# Nanobody contacts on the YlxP-like protein from Deinococcus

## The target face and the starting binder

The part of the YlxP-like protein covered by this nanobody is strongly charged. It centres on a helical stretch rich in lysine, arginine and glutamate, joined by a loop that carries a tryptophan and a second loop that carries an acidic pair. The binder reaches it with all three CDRs and a little framework. All structures and binding outcomes described here are computed predictions, not measurements, and would need experiments to confirm them.

Target sequence: MALGYVGTLTLRLEMPWVGSLKEKRALVRPIVERVKSRFPVSVARLDGLDAHDWEVVGVVTVSNDAAWVEETLRHVADFFAEQGEYRVTAEDTDVFPLGHDED

Starting binder sequence: QVQLVESGGGSVQAGGSLRLSCAASGSISSVVIMGWYRQAPGKQRELVAAIISDGRTRYADFVKGRFTISRDNAKNTVYLQMNSLKPEDTAVYYCKAIGEDDDDPDDFGEYWGQGTQVTVSS

This is the structural model for those sequences.
Amino acid sequence: MALGYVGTLTLRLEMPWVGSLKEKRALVRPIVERVKSRFPVSVARLDGLDAHDWEVVGVVTVSNDAAWVEETLRHVADFFAEQGEYRVTAEDTDVFPLGHDED
Amino acid sequence: QVQLVESGGGSVQAGGSLRLSCAASGSISSVVIMGWYRQAPGKQRELVAAIISDGRTRYADFVKGRFTISRDNAKNTVYLQMNSLKPEDTAVYYCKAIGEDDDDPDDFGEYWGQGTQVTVSS
């Protein structure tokens, strides 16, 4: 039996109307800060850091309740998807056990 | 402090037009993005249109060519020309600006106006 669960969420954001890294950062940083403020998660920029029109963002959380992990990440994904300045074109969610009881 | 001053809202009949204006002022060093959002009663605030300083734009799907966003870079002012208005366009329209912090160019301020009511009667 697992002691807890780790949940991960990966999102690909696309903003083809954006023409510079500065403009992308202006769109993405405030949204990431709102996610950190509203949800009990960590957020990191994973890929596309040098591209001006897309980025991959990673989100992680942990709990002893797997359903809570799944629901929390679903709410985060919905929050990202509701921002209209970019499109979410890929989403991947995983939940896996943390800390096993050997018995 | 950055201030956003909206104007141009009001009541019109379906099929009518309105033009919204929003000027950003204060201690914002560079306004990167300006835009319009709307919120109808019982709904979440949603993007209407956004524009970056070089004139590239994004529109929500529901706009379907009826609205045009434009920007006067010299005045840090954004406009929304709304044509062919429908009753479902009734909402409070908010101006948004995102700009660089004067002290830290890697930090961005997100600023909102107080909102202006648009009411479209059938």

Numbering runs sequentially along each chain, not by an antibody scheme. Each candidate was built on the best design so far, called the parent.

In the starting model, binder V32 and I33 (CDR1) lay against target A26, with E23 and L27 nearby. Binder A50 and I52 (CDR2) covered target W17. In CDR3, binder K96, E100 and E110 formed salt bridges with target E85, K22 and R34. Framework residues Y37 and L47 also met target E85. Not everything was matched: binder D54 sat near target E23, and K96 near target R34, each a pair of like charges.

## R56, R58 and the CDR3 loop

The first candidate carried R56->Q+D106->G. Binder R56, in CDR2, hydrogen-bonded to the backbone of target W17 and formed a salt bridge with target E23; D106, in CDR3, made a backbone hydrogen bond to target R29. The modelled interface deteriorated, and the parent was kept. The new contacts could not be modelled reliably. Glycine's flexibility may have loosened the loop at position 106, but the two substitutions were not separated.

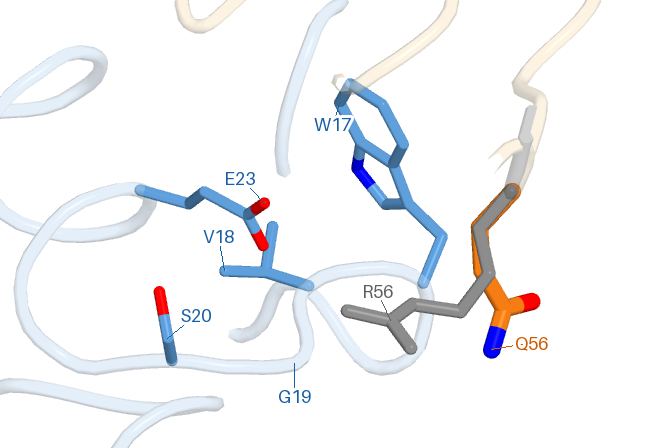
Close-up of R56->Q near target W17 and E23, with the old side chain gray, the new one orange and the target's residues blue. Dashes in these pictures mark polar contacts in a single prediction; the discussion ignores those that don't recur across predictions.

The next candidate combined R56->S, at the same CDR2 arginine, with F108->V. Binder F108, in CDR3, packed against target R25 and A26. This candidate was expected to be a weaker binder than the parent, which stayed in place. Its contacts were again uncertain; valine is smaller than phenylalanine and probably covered less of the helix.

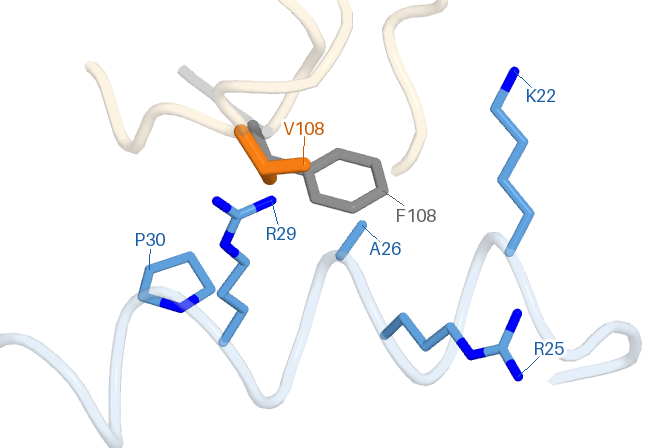
Close-up of F108->V with target K22, R25, A26, R29 and P30.

R58->Y+K96->Y+F108->W+E110->W came next. Binder R58 packed on target W17 and E85 and hydrogen-bonded to the backbone of G84. K96 and E110 held their salt bridges with target E85 and R34, and F108 covered R25 and A26. The candidate scored far below the parent and was dropped. No trustworthy picture of the new contacts emerged, but tyrosine at 96 and tryptophan at 110 cannot replace the lost charges, a likely part of the cost.

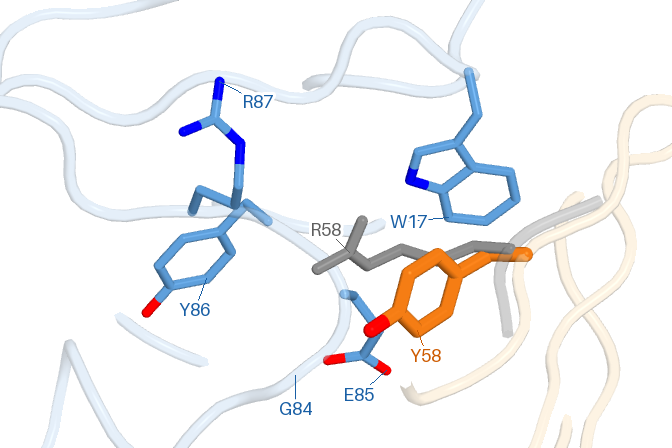
Close-up of R58->Y, laid onto the parent's pose, with target W17, G84, E85, Y86 and R87.

Another candidate joined R56->G+R58->G+I98->T+D106->E. The two arginines had the contacts already described, binder I98 (CDR3) packed on target A26, and D106 had its backbone hydrogen bond to R29. The combination was computed to be unfavorable, so the parent did not change. T98 still packed on A26, and E106 kept the backbone bond while adding a salt bridge with R29. Elsewhere, binder I52 reached target V18, S53 hydrogen-bonded to E23, and E110 touched P30. Both glycines made only slight contact with W17; lacking a side chain, G58 may have given up too much packing there.

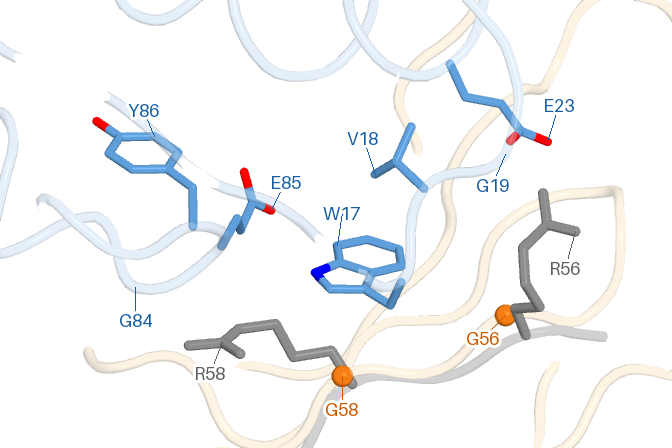
Close-up of R56->G and R58->G with target W17, V18, E23, G84 and E85.

R56->G+I98->T was then tried as a pair, giving up the R56 contacts with target W17 and E23 and altering the residue on A26. The modelled interface improved, and this candidate became the parent. G56 merely brushed W17, T98 stayed on A26, and the same new contacts to V18, E23 and P30 appeared, while binder L47 lost its packing on E85. Because the previous candidate shared those gains, they do not explain the result by themselves. The comparison does suggest that R58->G+D106->E, taken together, was costly.

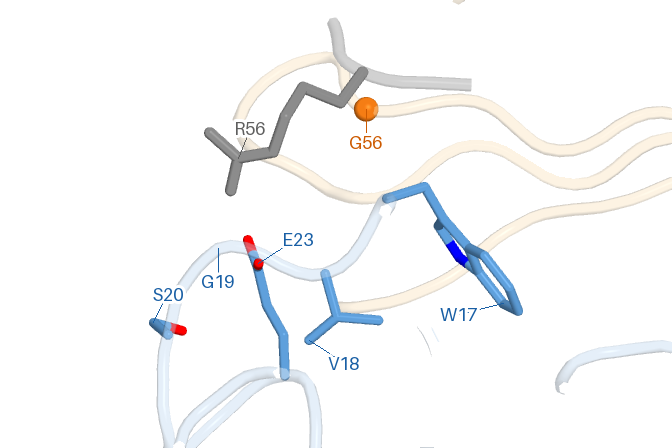
Close-up of R56->G with target W17, V18, G19, S20 and E23.

## The E85 edge and the K22 corner

From the new parent came R58->K+E100->R. Binder R58 now packed on target W17, E85 and Y86 and still bonded to the backbone of G84, while E100 packed on K22 and formed a salt bridge with it. This candidate was expected to be a much weaker binder, and the parent was retained. The altered contacts were not resolved with confidence. Arginine at 100 would probably repel K22, where glutamate had attracted it.

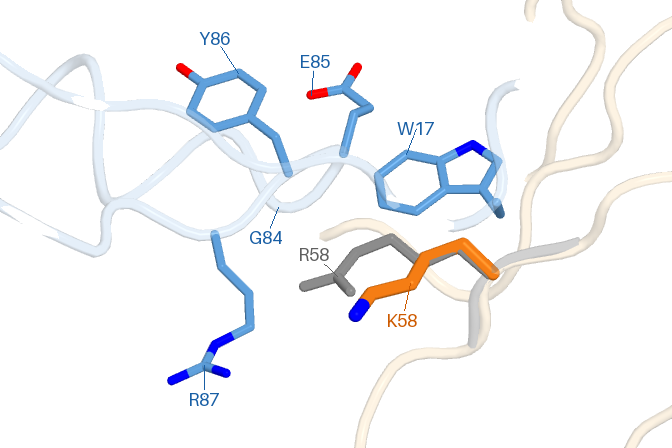
Close-up of R58->K, laid onto the parent's pose, with target W17, G84, E85, Y86 and R87.

S30->Y+R58->I+K96->E followed. Binder S30, in CDR1, made only slight contact with target K22; R58 spanned W17, G84, E85 and Y86; K96 paired with E85. The modelled interface deteriorated sharply, leaving the parent as it was. Although the new pose was unclear, E96 would bring a negative charge towards negative E85, which plausibly contributed.

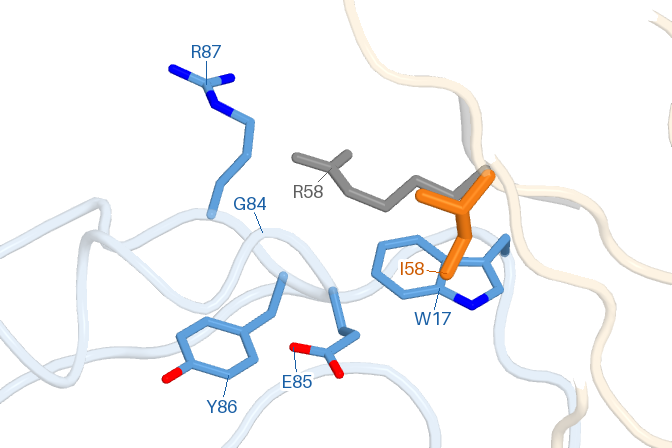
Close-up of R58->I, laid onto the parent's pose, with target W17, G84, E85, Y86 and R87.

I33->F+S53->A+D106->N+F108->Y touched all three CDRs. In the parent, binder I33 packed on target A26 and L27, S53 hydrogen-bonded to E23, D106 made its backbone bond to R29, and F108 covered R25, A26 and R29. The candidate scored far below the parent and was not carried forward. F33 shifted to W17, L27 and E85, Y108 kept only R29, and N106 lost its hydrogen bond. Binder E100 also stopped packing on K22. Alanine at 53 could not hydrogen-bond to E23 through its side chain, one probable loss among several.

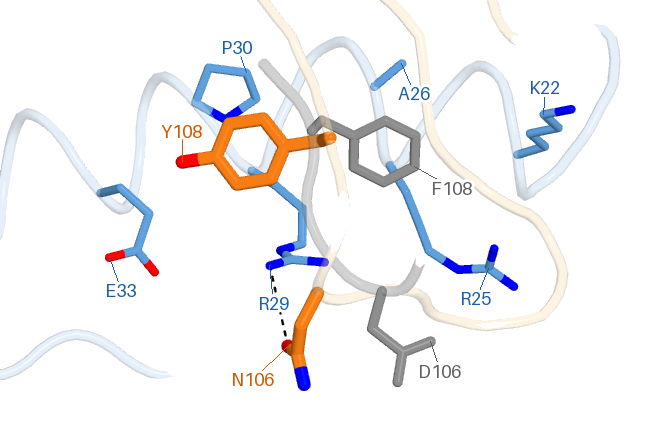
Close-up of D106->N and F108->Y with target K22, R25, A26, R29, P30 and E33.

## CDR2 and CDR1 around W17

The next candidate held I52->L+D54->E+T57->A+T98->V. Binder I52 packed on target W17, V18 and E23; D54 faced E23 with like charge; T57 grazed W17; T98 lay on A26. It was computed to be strongly unfavorable, and the parent stood. The model gave no dependable contacts, but glutamate at 54 keeps the negative charge near E23, so that clash of charges probably remained.

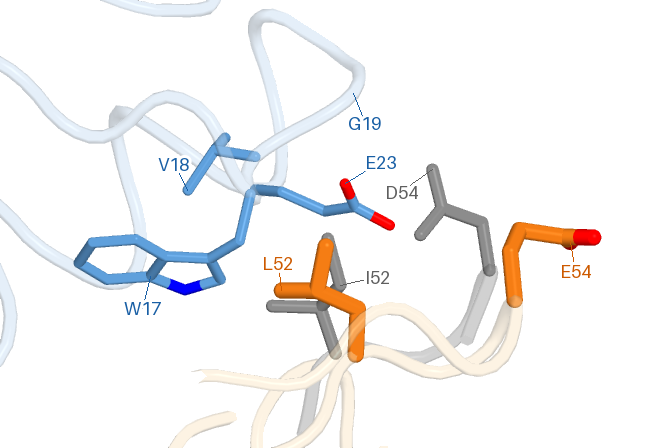
Close-up of I52->L and D54->E, laid onto the parent's pose, with target W17, V18, G19 and E23.

D54->Q+G56->P+R58->V+K96->N altered the same CDR2 stretch together with CDR3. D54 was the residue near target E23, G56 made slight contact with W17, R58 reached from W17 to the G84–Y86 segment, and K96 paired with E85. The candidate was expected to bind far more weakly and was set aside. Its new contacts stayed unresolved; uncharged asparagine at 96 could not keep the salt bridge with E85, which probably hurt.

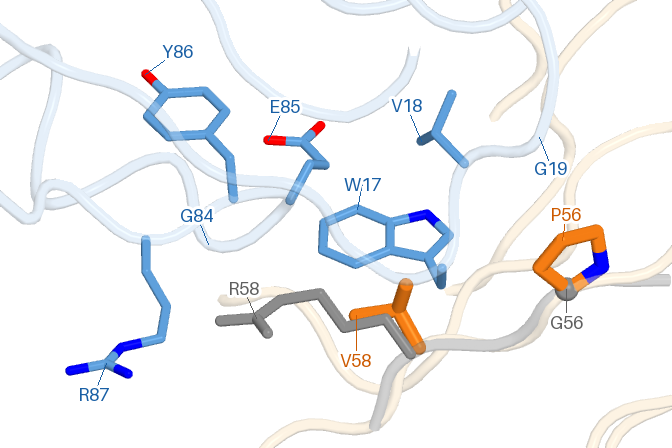
Close-up of G56->P and R58->V, laid onto the parent's pose, with target W17, V18, G19, G84, E85, Y86 and R87.

I33->W+F108->M changed two hydrophobic residues: binder I33, on target A26 and L27, and F108, on R25, A26 and R29. Against the parent, which was kept, the modelled interface was much worse. W33 packed on W17, A26 and E85, and M108 held its three contacts and added P30, though binder R58 lost Y86. These contacts do not account for so large a drop; the bulk of tryptophan may have fitted poorly.

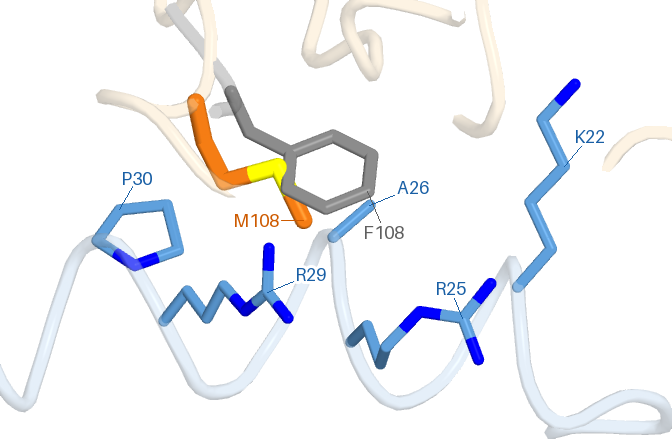
Close-up of F108->M with target K22, R25, A26, R29 and P30.

I52->N+G56->V+E110->L was tested next. Binder I52 covered target W17, V18 and E23, G56 grazed W17, and E110 packed on P30 and formed a salt bridge with R34. The candidate scored below the parent, so nothing was adopted. N52 hydrogen-bonded to E23 and to the backbone of W17, and V56 packed on W17. Binder S30 and V32 gained contact with K22, while I33 moved from A26 to W17. L110 kept only P30; the lost charge pairing with R34 probably outweighed the gains.

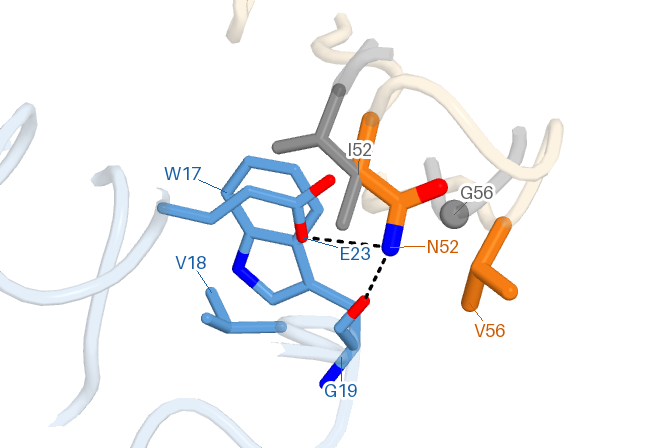
Close-up of I52->N and G56->V with target W17, V18, G19 and E23.

S30->V+I33->F+D54->N+G56->A followed, changing binder residues that grazed target K22 (S30), packed on A26 and L27 (I33), faced E23 with like charge (D54) and grazed W17 (G56). The modelled interface deteriorated, and the parent remained. F33 packed on W17, L27 and E85, N54 made a backbone hydrogen bond to E23, A56 packed on W17, and binder F108 reached K22. V30 still only grazed K22. The added contacts leave the decline unexplained.

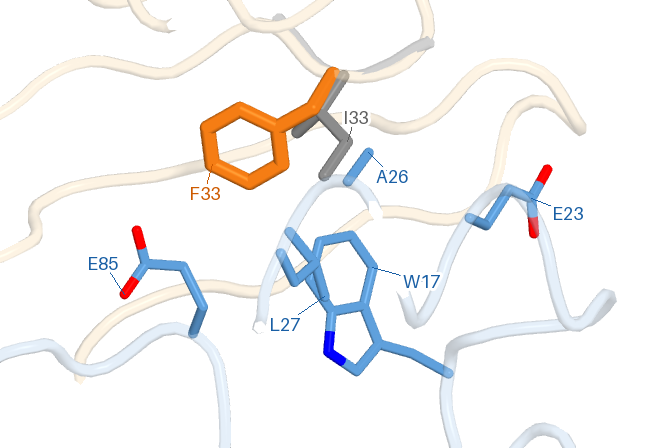
Close-up of I33->F with target W17, E23, A26, L27 and E85.

## The polar contacts to E23 and K22

I52->A+D54->S+E100->Q changed binder I52 on target W17, V18 and E23, D54 near E23, and E100 in its salt bridge with K22. The candidate was computed to be favorable and became the new parent. A52 still packed on W17 and E23. S54 hydrogen-bonded to E23 through both backbone and side chain, and Q100 hydrogen-bonded to K22. Binder S30 and V32 also gained K22, and I33 moved from A26 to W17. Exchanging a like charge for hydrogen bonds at 54 probably helped, although neutral Q54 and N54 had appeared in weaker combinations, so neutrality alone was not enough.

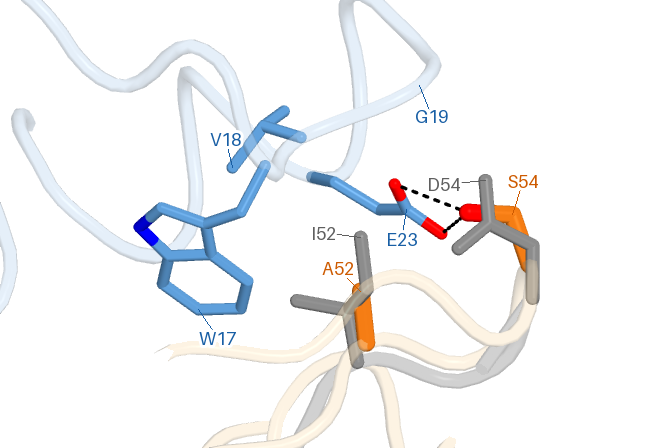
Close-up of I52->A and D54->S with target W17, V18, G19 and E23.

S30->D+S53->E+T57->A+R58->N built on that parent. There, binder S30 hydrogen-bonded to target K22, S53 to E23, and T57 grazed W17. R58 packed on W17 and E85, bonded to the backbone of G84, and sat near R87 with like charge. The candidate scored above the parent and replaced it. D30 formed a salt bridge with K22, a likely source of benefit. E53 packed on E23 despite their like charges, A57 still grazed W17, and N58 kept only W17.

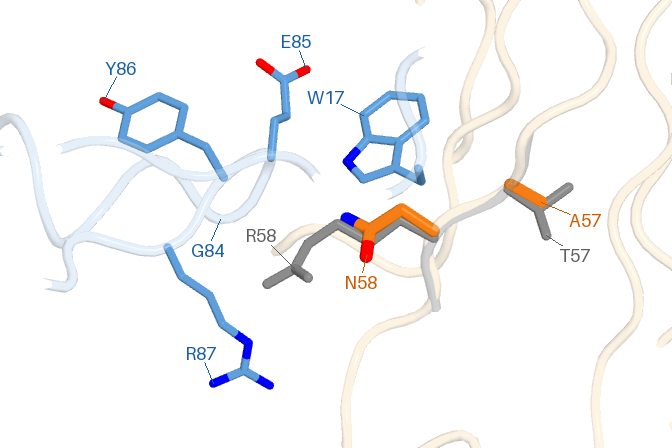
Close-up of T57->A and R58->N with target W17, G84, E85, Y86 and R87.

In I51->F+E53->R+N58->T, the residues replaced were binder I51, which grazed target W17, E53, which packed on E23, and N58, which packed on W17. This candidate was expected to be a weaker binder, and the parent was kept. R53 made a backbone hydrogen bond to E23 but no modelled salt bridge, F51 still grazed W17, and T58 packed there. Binder G56 gained a backbone bond with W17, S54 reached G19, and Q100 packed on K22. Binder V32 lost A26, which may have mattered, but the contacts give no clear cause.

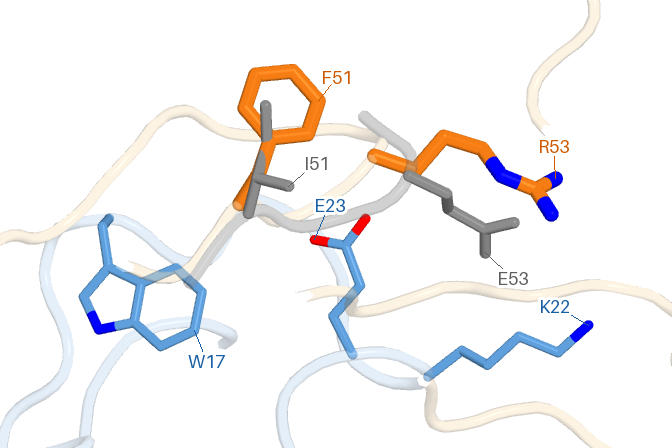
Close-up of I51->F and E53->R with target W17, K22 and E23.

G56->R+N58->Y+F108->A altered binder G56, grazing target W17, N58, packed on W17, and F108, spread over R25, A26 and R29. The modelled interface became far worse, and the parent was retained. R56 bonded to the backbones of P16 and W17, and Y58 packed on W17. Binder D30, I33 and A52 each lost some packing, on K22, E23 and W17 respectively. A108 barely met P30; its small side chain probably left the helix uncovered.

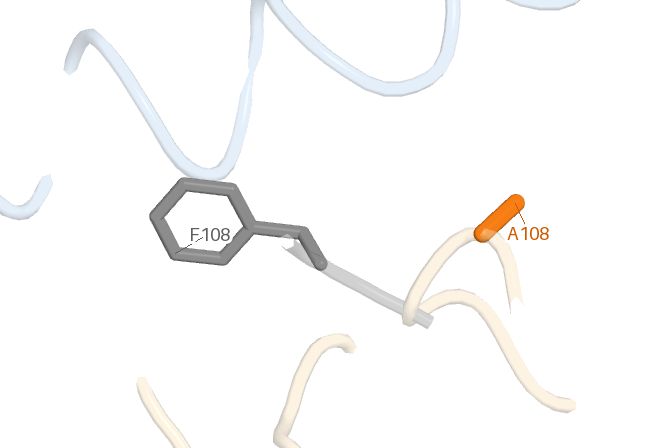
Close-up of F108->A, with the old binder laid onto the new pose and no target residue close enough to be drawn.

## The final design

The best design overall was the parent formed by S30->D+S53->E+T57->A+R58->N, which also carried R56->G, I98->T, I52->A, D54->S and E100->Q. It was predicted to be a far stronger binder than the start, with a confidently modelled interface.

Final binder sequence: QVQLVESGGGSVQAGGSLRLSCAASGSISDVVIMGWYRQAPGKQRELVAAIAESGGANYADFVKGRFTISRDNAKNTVYLQMNSLKPEDTAVYYCKATGQDDDDPDDFGEYWGQGTQVTVSS

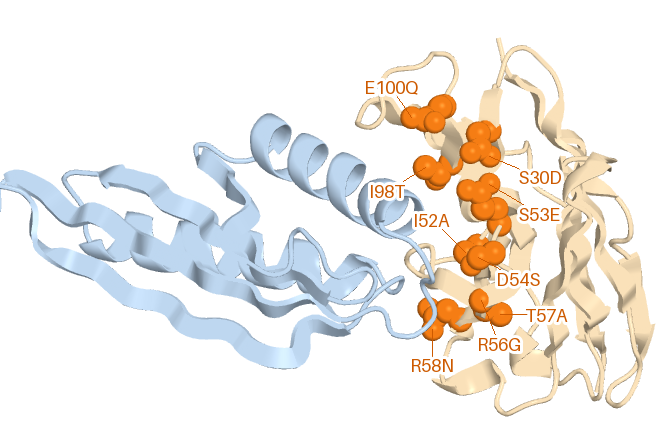
The whole final complex, with the target pale blue, the binder pale orange and the side chains that differ from the start shown as orange spheres.

## What this target wants from a binder

The predictions favor a hydrophobic core edged with matched charges. Binder F108 should stay phenylalanine over target R25, A26 and R29: V, W, Y, M and A all appeared in weaker candidates. Isoleucine is favored at 33, where F and W fared badly.

Around that core, the predictions favor K96 facing target E85, E110 facing R34, and D30 facing K22. At 100, glutamine or glutamate appears to suit K22 better than arginine does. D106 is best left alone, since G, E and N all came with losses.

In CDR2, small residues look best near W17 and E23: alanine at 52, serine at 54 and glycine at 56. Asparagine at 58 did well in its final setting, but Y, G, K, I, V and T did not in theirs. Glutamate at 53 was tolerated near E23, where A and R came with losses, so charge matching is not a complete guide.

What to avoid, on these predictions, is extra bulk at 33, lost charge at 96 or 110, and positive charge at 100. Substitutions were always tested in combination, so each preference for a single position remains provisional.